Antibody Fv variants against UPF0342 protein BT9727_0768

The target is the UPF0342 protein BT9727_0768 from Bacillus thuringiensis subsp. konkukian. The site is mostly helical, with a nonpolar patch, surrounding polar residues and a short loop.

Target sequence: MTKNIHDVAYELQKAIAENDDFKTLKESYAAVQADAASKNLFDEFRTMQLSLQQKMMQGQEITEEDNQQAQEVVVRIQQDAKITKLMETEQRLNVVIGDVNKIIMKPLEELYSAQQQA

Starting Fv: VH: EVQLVESGAEVKKPGSSVKVSCKASGGTFSNYIISWVRQAPGQGLEWMGRINPKKGTARYAQKFQGRVTITADESTSTAYMELSSLRSEDTAVYYCARALSRKSYYAMAYWGQGTTVTVSS VL: QSALTQPASVSGSLGQSVTISCTGTSSRFGVFLGISWYQQHPGKAPNLMIYDSKRASGVSNRFSGSKSGNTASLTISGLQAEDEADYYCSSLLLFKGIVFGGGTKLTVL

Backbone model:
Amino acid sequence: MTKNIHDVAYELQKAIAENDDFKTLKESYAAVQADAASKNLFDEFRTMQLSLQQKMMQGQEITEEDNQQAQEVVVRIQQDAKITKLMETEQRLNVVIGDVNKIIMKPLEELYSAQQQA
Amino acid sequence: EVQLVESGAEVKKPGSSVKVSCKASGGTFSNYIISWVRQAPGQGLEWMGRINPKKGTARYAQKFQGRVTITADESTSTAYMELSSLRSEDTAVYYCARALSRKSYYAMAYWGQGTTVTVSS
Amino acid sequence: QSALTQPASVSGSLGQSVTISCTGTSSRFGVFLGISWYQQHPGKAPNLMIYDSKRASGVSNRFSGSKSGNTASLTISGLQAEDEADYYCSSLLLFKGIVFGGGTKLTVL
Repeated sequence: MTKNIHDVAYELQKAIAENDDFKTLKESYAAVQADAASKNLFDEFRTMQLSLQQKMMQGQEITEEDNQQAQEVVVRIQQDAKITKLMETEQRLNVVIGDVNKIIMKPLEELYSAQQQA
Repeated sequence: EVQLVESGAEVKKPGSSVKVSCKASGGTFSNYIISWVRQAPGQGLEWMGRINPKKGTARYAQKFQGRVTITADESTSTAYMELSSLRSEDTAVYYCARALSRKSYYAMAYWGQGTTVTVSS
Repeated sequence: QSALTQPASVSGSLGQSVTISCTGTSSRFGVFLGISWYQQHPGKAPNLMIYDSKRASGVSNRFSGSKSGNTASLTISGLQAEDEADYYCSSLLLFKGIVFGGGTKLTVL
């Protein structure tokens, strides 16, 4: 008898929601949203990212000058303590999620890999 | 035809510095981004940083920030990468690469043949 | 951990097609701007094959690239012995600069 894969996936979802890094992420995000300067900078960064991504999707040129302007926003992000805390927390959670994803994908990767020794 | 010629192999002691040169020919140096990429034995490619030779502005991967300096000399069409405080794990082949175009500056179309740097005690 | 994940190895027989994946991690701070693919034979410098979905000059039409969401794919059709090499994806990330995937060793059987 096998477990229902979707029931197990919902248990994983609950474990993620209760994870300490996830709780810290929620707090860090709320701190950014509660501070007008940090929120405006974060929103500026997101708007810039989406603009660049849309230019790529439409085949428009993303020049070194575009990247320079984006980098000026990045520097300001890196100097904001609330946003850097949020970035660090997301990085820790991404490691956890990445590890889980590797575990989930292992059976499929083993099936398709003729190059296990290479 | 674009060609990138790197300086010769180097053997260095831990704690020293190395400076690798990359001379471009074929009339293609000016406004094109030059990147430096390394590859340790049996390992993958690792981007170290880049420079816009005309503006002289460089950007570095976080891992190398503070240890790497990338410069360029337009008059000689030569880019340089200097890595300081060398450790044994810095043993690698160091490549320079020129961007395909100003539009696709993230695509590295022209590569030097690589400079082997060996760091040993 | 690399921000771009590739399978460590793939294999295929002469004349077959293979696909190599390159997947970025989702992040509010990480948007991948552009994708390029490189072929590297032992002892040689990497060679640009694909940038976004376009072939680099001189690259056989057996090589094609595509992207959907956070995953880019390199497909090599009509495998030949000389296709046996390491393959790397690369992209631009605003906070990190240019990043490479870990590489995929293609073995032609």

Every structure and binding outcome here comes from computation, not experiment. Binder residues are marked heavy or light, and unmarked residues belong to the target. Numbering runs sequentially along each chain. Each design is made from, and compared with, the best so far, called the parent.

The first design combines heavy Lys103→Tyr and light Phe29→Arg. The lysine rests against Glu61, and the phenylalanine sits among Phe42, Phe45, Ile83, Leu86, Met87 and Glu90. Bearing both substitutions, the binder is predicted to bind far less strongly. No reliable pose emerges. A charge in that nonpolar patch is a plausible cause, though the substitutions are not tested separately.

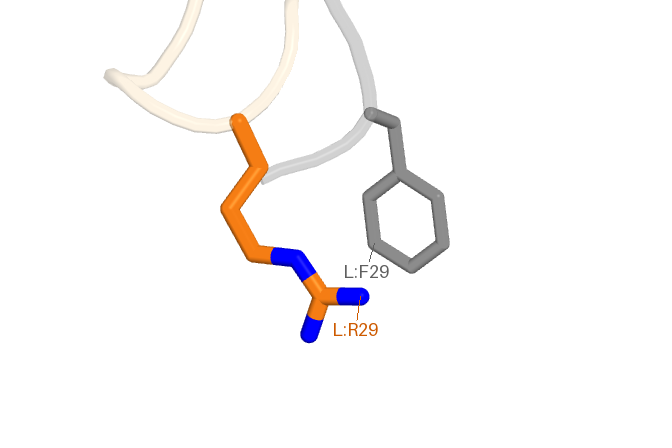
Light Phe29→Arg, with the old binder overlaid on the new pose; close-ups show old side chains in gray, new ones in orange and any nearby target residues in blue. Each close-up shows one of several predicted models, with close polar atoms joined by dashes; the description keeps to bonds found in a majority of the models.

Light Val31→Ile enlarges a CDR-L1 residue lying against Gln49 and Gln53. Here, predicted binding gets worse. The pose is too uncertain for contacts to explain why.

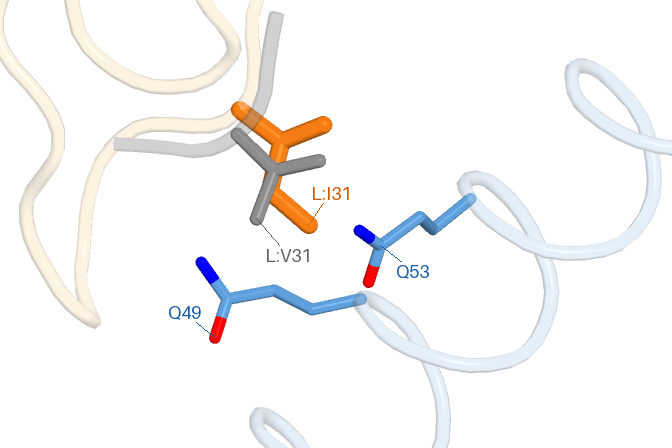
Light Val31→Ile beside Gln49 and Gln53.

Heavy Tyr105→Phe comes with light Arg28→Ile. The CDR-H3 tyrosine lies along Thr63, Glu64 and Asn67, hydrogen bonding to the last, while the arginine touches Tyr29 and bonds through its backbone to Glu90. This variant's modelled binding far outperforms the parent's, and both substitutions carry forward. The phenylalanine loses the hydrogen bond but adds Ile62. The isoleucine meets Phe42 and Arg46 and adds a backbone bond to Gln49. Better nonpolar packing at either position could be responsible.

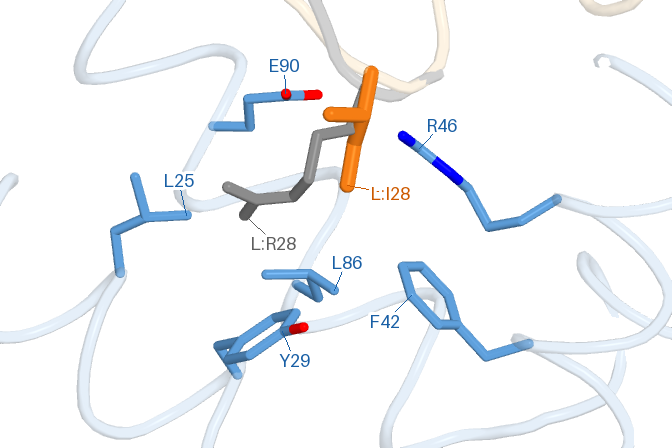
Light Arg28→Ile with Tyr29, Phe42, Arg46 and Glu90.

Heavy Arg50→Trp and light Phe29→Val replace a CDR-H2 salt bridge partner of Glu64 and the ring in the nonpolar patch. The predicted outcome is a loss of affinity. Tryptophan touches Asn67 instead, and valine keeps Phe45, Leu86 and Met87 but no longer reaches Phe42, Ile83 or Glu90. Either the lost charge pair or the thinner packing may account for it.

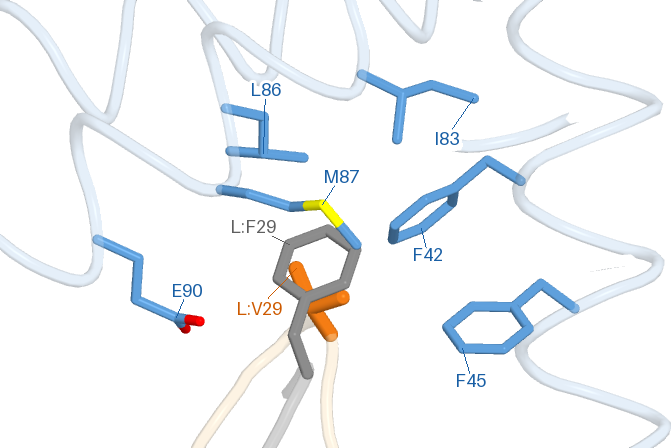
Light Phe29→Val among Phe42, Phe45, Ile83, Leu86 and Met87.

Light Ile28→Arg restores the starting residue where isoleucine contacts Phe42 and Arg46. With this substitution, the binder is expected to bind less strongly. Arginine forms a salt bridge with Glu90 but sits near the positive Arg46, so repulsion may outweigh the gain. This reversal isolates a benefit from light Ile28.

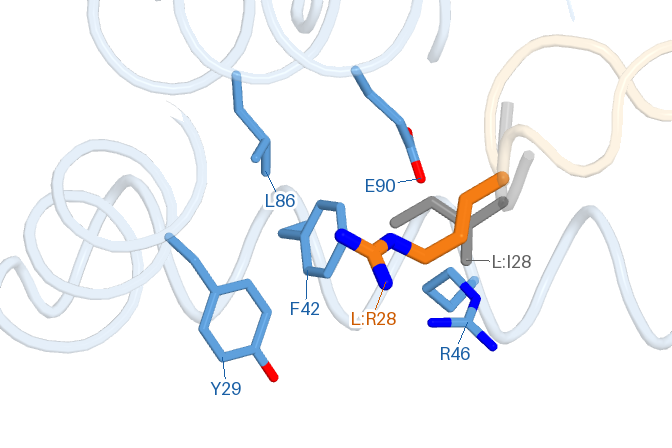
Light Ile28→Arg near Phe42, Arg46 and Glu90.

Light Leu93→Thr alters a CDR-L3 residue with no stable target contact. Computed binding gets slightly better, and this becomes the parent. Threonine also stays off the target, but heavy Arg59 now reaches Gln71, heavy Ser104 gains a backbone bond to Glu61, and light Thr25 meets Asn94. The effect is probably indirect.

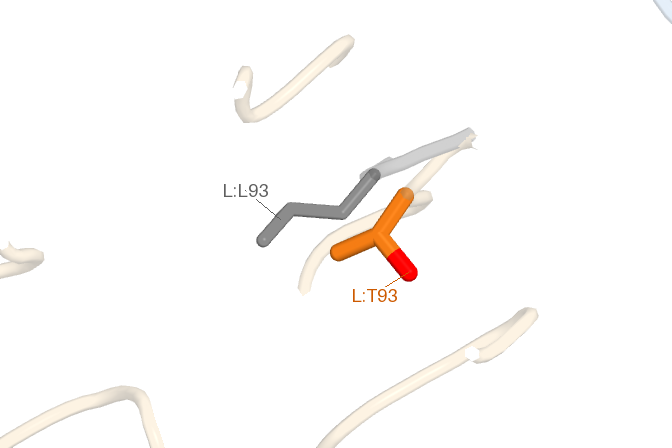
Light Leu93→Thr, with no target residue close enough to draw.

Light Val31→Thr puts a hydroxyl where valine touches Gln49 and Gln53. The variant's predicted binding parallels that of the parent, which stays. Threonine hydrogen bonds to Gln49 but leaves Gln53, perhaps an even trade.

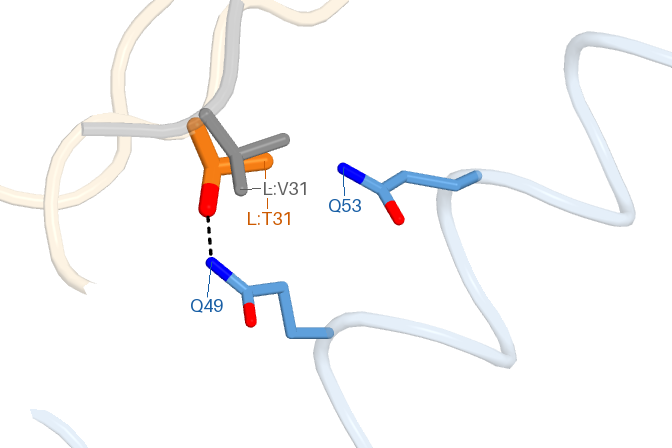
Light Val31→Thr beside Gln49 and Gln53.

Heavy Ser104→Ala changes a CDR-H3 residue whose backbone and side chain both bond to Glu61. The prediction is essentially no change in affinity, and serine stays. Alanine only grazes Glu61, suggesting those bonds add little.

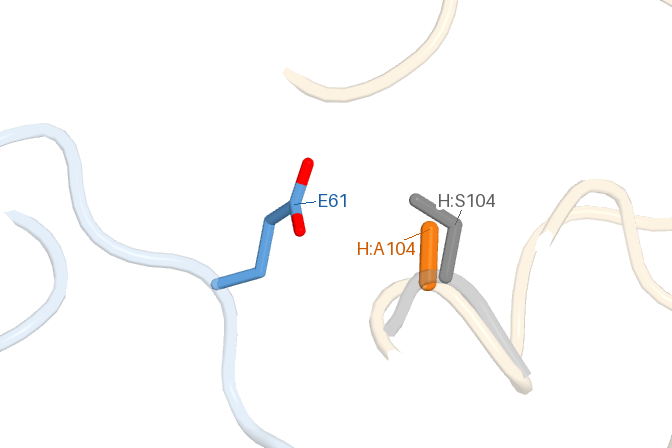
Heavy Ser104→Ala beside Glu61.

Light Val31→His brings a ring to the valine's place against Gln49 and Gln53. Carrying it, the binder is predicted to bind about as strongly, and valine stays. Histidine hydrogen bonds to both glutamines. Since it fits, size alone is unlikely to explain the isoleucine result; these polar neighbours may accept extra bulk only when it can bond to them.

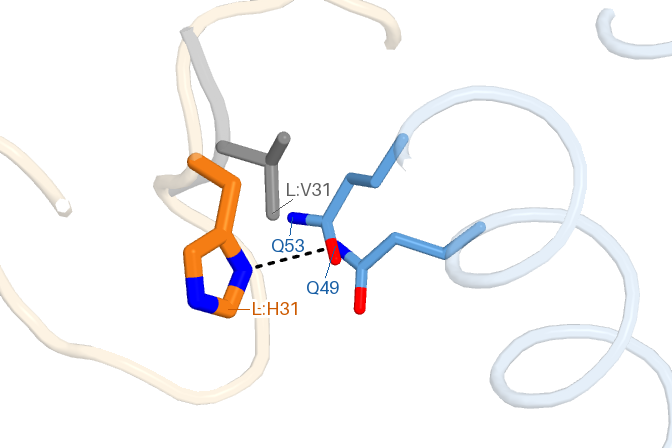
Light Val31→His beside Gln49 and Gln53.

Heavy Phe105→Arg and light Ser27→Ala replace the ring along Thr63, Glu64 and Asn67 and a hydroxyl bonded to Glu90. For this pair, modelled binding gets far worse. Arginine keeps the ring's neighbours and adds a salt bridge to Glu64, while alanine holds Glu90 only through its backbone. The new charge pair apparently cannot offset losing the ring, the hydroxyl or both.

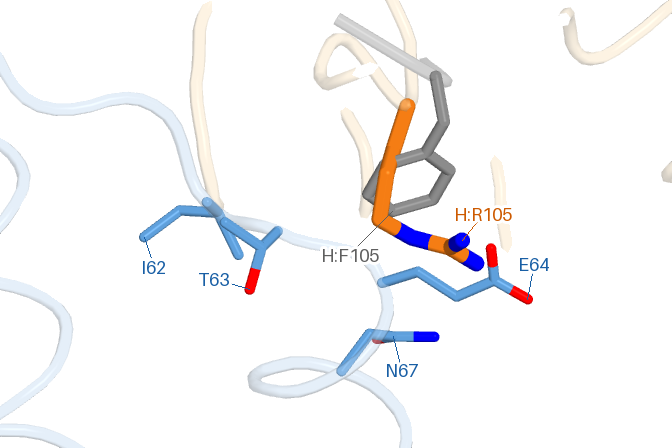
Heavy Phe105→Arg with Ile62, Thr63, Glu64 and Asn67.

Heavy Arg59→Thr and heavy Tyr106→Asn shorten residues that touch Gln71 and Ile62, respectively. The variant's computed binding roughly matches the parent's, and neither is kept. Neither new residue holds a lasting contact, but heavy Phe105 picks up Ile62 and light Tyr51 meets Glu61, which may compensate.

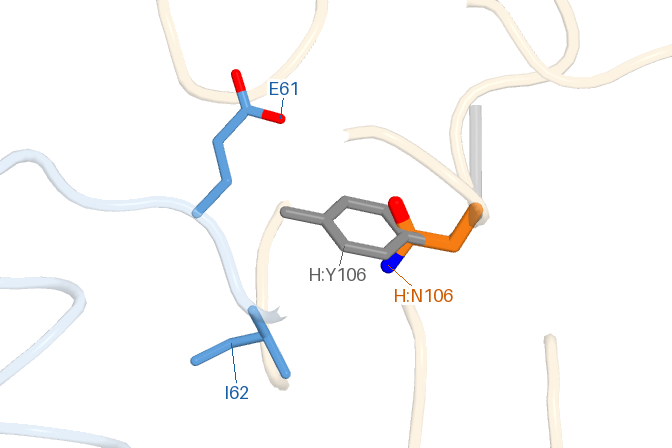
Heavy Tyr106→Asn near Glu61 and Ile62.

Heavy Ser104→His again replaces the serine bonded to Glu61. A loss of affinity is predicted. Histidine hardly reaches Glu61, and heavy-chain contacts with Ile62, Gln68 and Gln71 disappear. Because alanine is tolerated, bulk disturbing the loop is a likelier cause than the missing bonds.

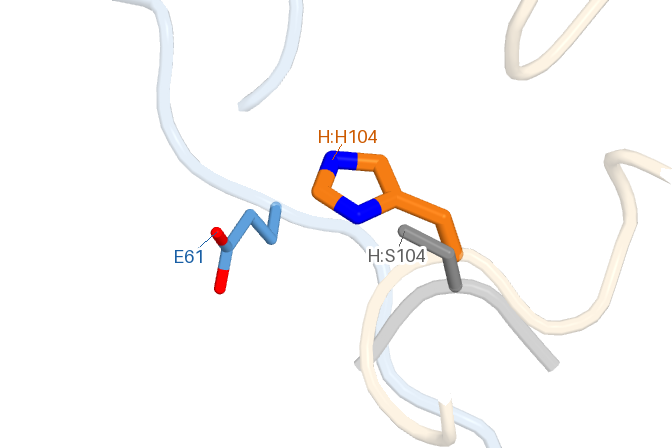
Heavy Ser104→His beside Glu61.

Light Gly30→Glu adds a side chain at a CDR-L1 position with no persistent contact. Bearing it, the binder is predicted to bind more strongly and becomes the parent. Glutamate only brushes Gln49, but backbone bonds appear from light Ser26 to Asn94 and from light Ile28 to Arg46, and heavy Tyr106 bonds to the Ile62 backbone. Replacing a flexible glycine may steady the loop.

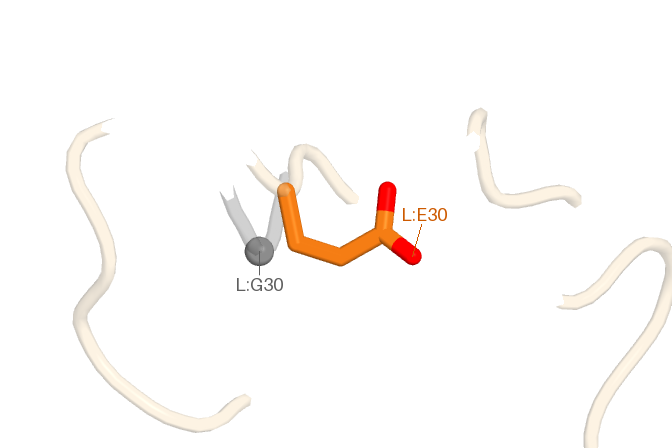
Light Gly30→Glu, with no target residue close enough to draw.

Heavy Tyr106→Ile and light Ser27→His replace residues hydrogen bonded to the Ile62 backbone and to Glu90. With these, predicted binding gets worse. Isoleucine still touches Ile62, and histidine lies against Glu90 while bonding to Asn94. Both original bonds are gone, as is that of heavy Asn52 to Glu64, and any of these losses may matter.

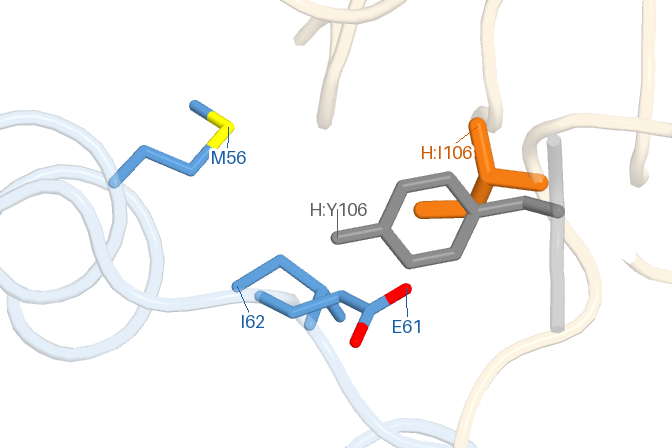
Heavy Tyr106→Ile near Met56, Glu61 and Ile62.

Heavy Ile33→Val trims a CDR-H1 residue in marginal contact with Glu64. The variant's expected binding is level with the parent's, so isoleucine stays. Valine settles against Glu64, and salt bridges form elsewhere to Glu64 and Glu65, perhaps balanced by lost interactions with Ile62, Gln71 and Asn94.

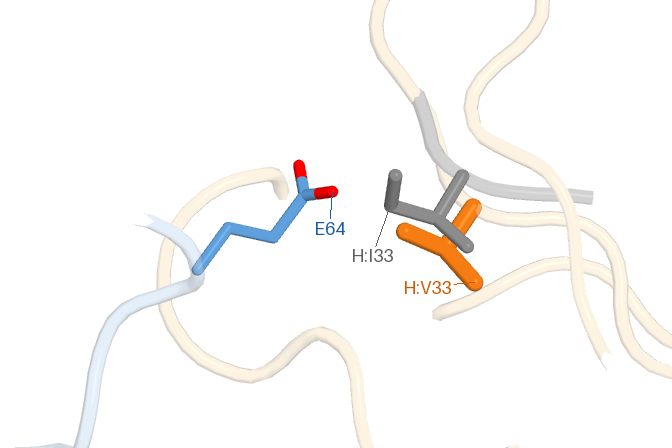
Heavy Ile33→Val beside Glu64.

Heavy Asn31→Ser changes a CDR-H1 residue that makes no regular contact. Predicted affinity is about unchanged, and the parent stands. Serine likewise stays clear of the target, which probably explains the result.

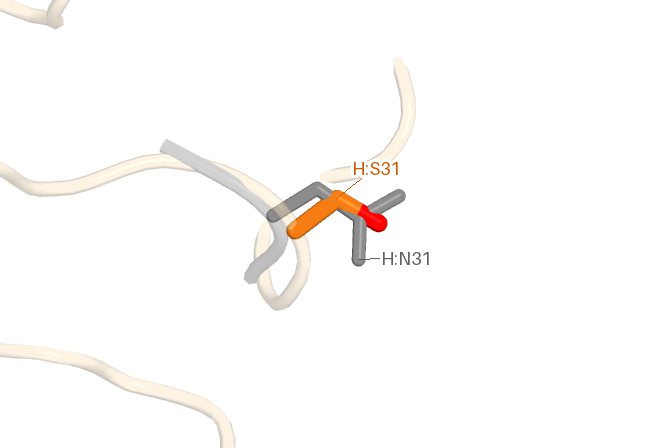
Heavy Asn31→Ser, with no target residue close enough to draw.

The best design overall carries heavy Tyr105→Phe with light Arg28→Ile, light Gly30→Glu and light Leu93→Thr. Its predicted binding is far better than the start's, and its interface is modelled with confidence.

Final Fv: VH: EVQLVESGAEVKKPGSSVKVSCKASGGTFSNYIISWVRQAPGQGLEWMGRINPKKGTARYAQKFQGRVTITADESTSTAYMELSSLRSEDTAVYYCARALSRKSFYAMAYWGQGTTVTVSS VL: QSALTQPASVSGSLGQSVTISCTGTSSIFEVFLGISWYQQHPGKAPNLMIYDSKRASGVSNRFSGSKSGNTASLTISGLQAEDEADYYCSSLTLFKGIVFGGGTKLTVL

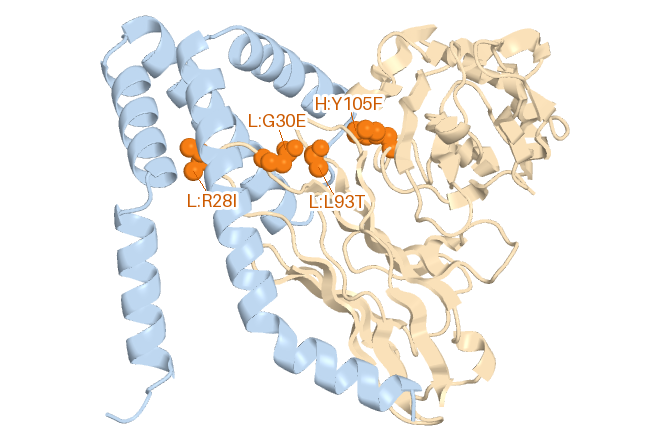
The whole final complex, with the target pale blue, the binder pale orange and side chains that differ from the start as orange spheres.

The predictions favor large nonpolar side chains on the helical patch. Light Phe29 covers Phe42, Phe45, Ile83, Leu86 and Met87, while light Phe95, never varied, extends to Val74 and Ile77. Beside Arg46, light position 28 does better with isoleucine than arginine. Along Thr63, Glu64 and Asn67, the favored designs carry phenylalanine at heavy 105, and at Glu90 they keep the hydrogen bond from light Ser27, though neither position is changed alone.

Around this core, the predictions favor glutamate over glycine at light 30 and, slightly, threonine at light 93. Heavy 104 is best kept small, and light 31 accepts valine, threonine or histidine. They disfavor histidine at heavy 104 and isoleucine at light 31. On the weaker evidence of paired substitutions, they also argue against shrinking or charging light Phe29, or exchanging the ring at heavy 105 for a salt bridge.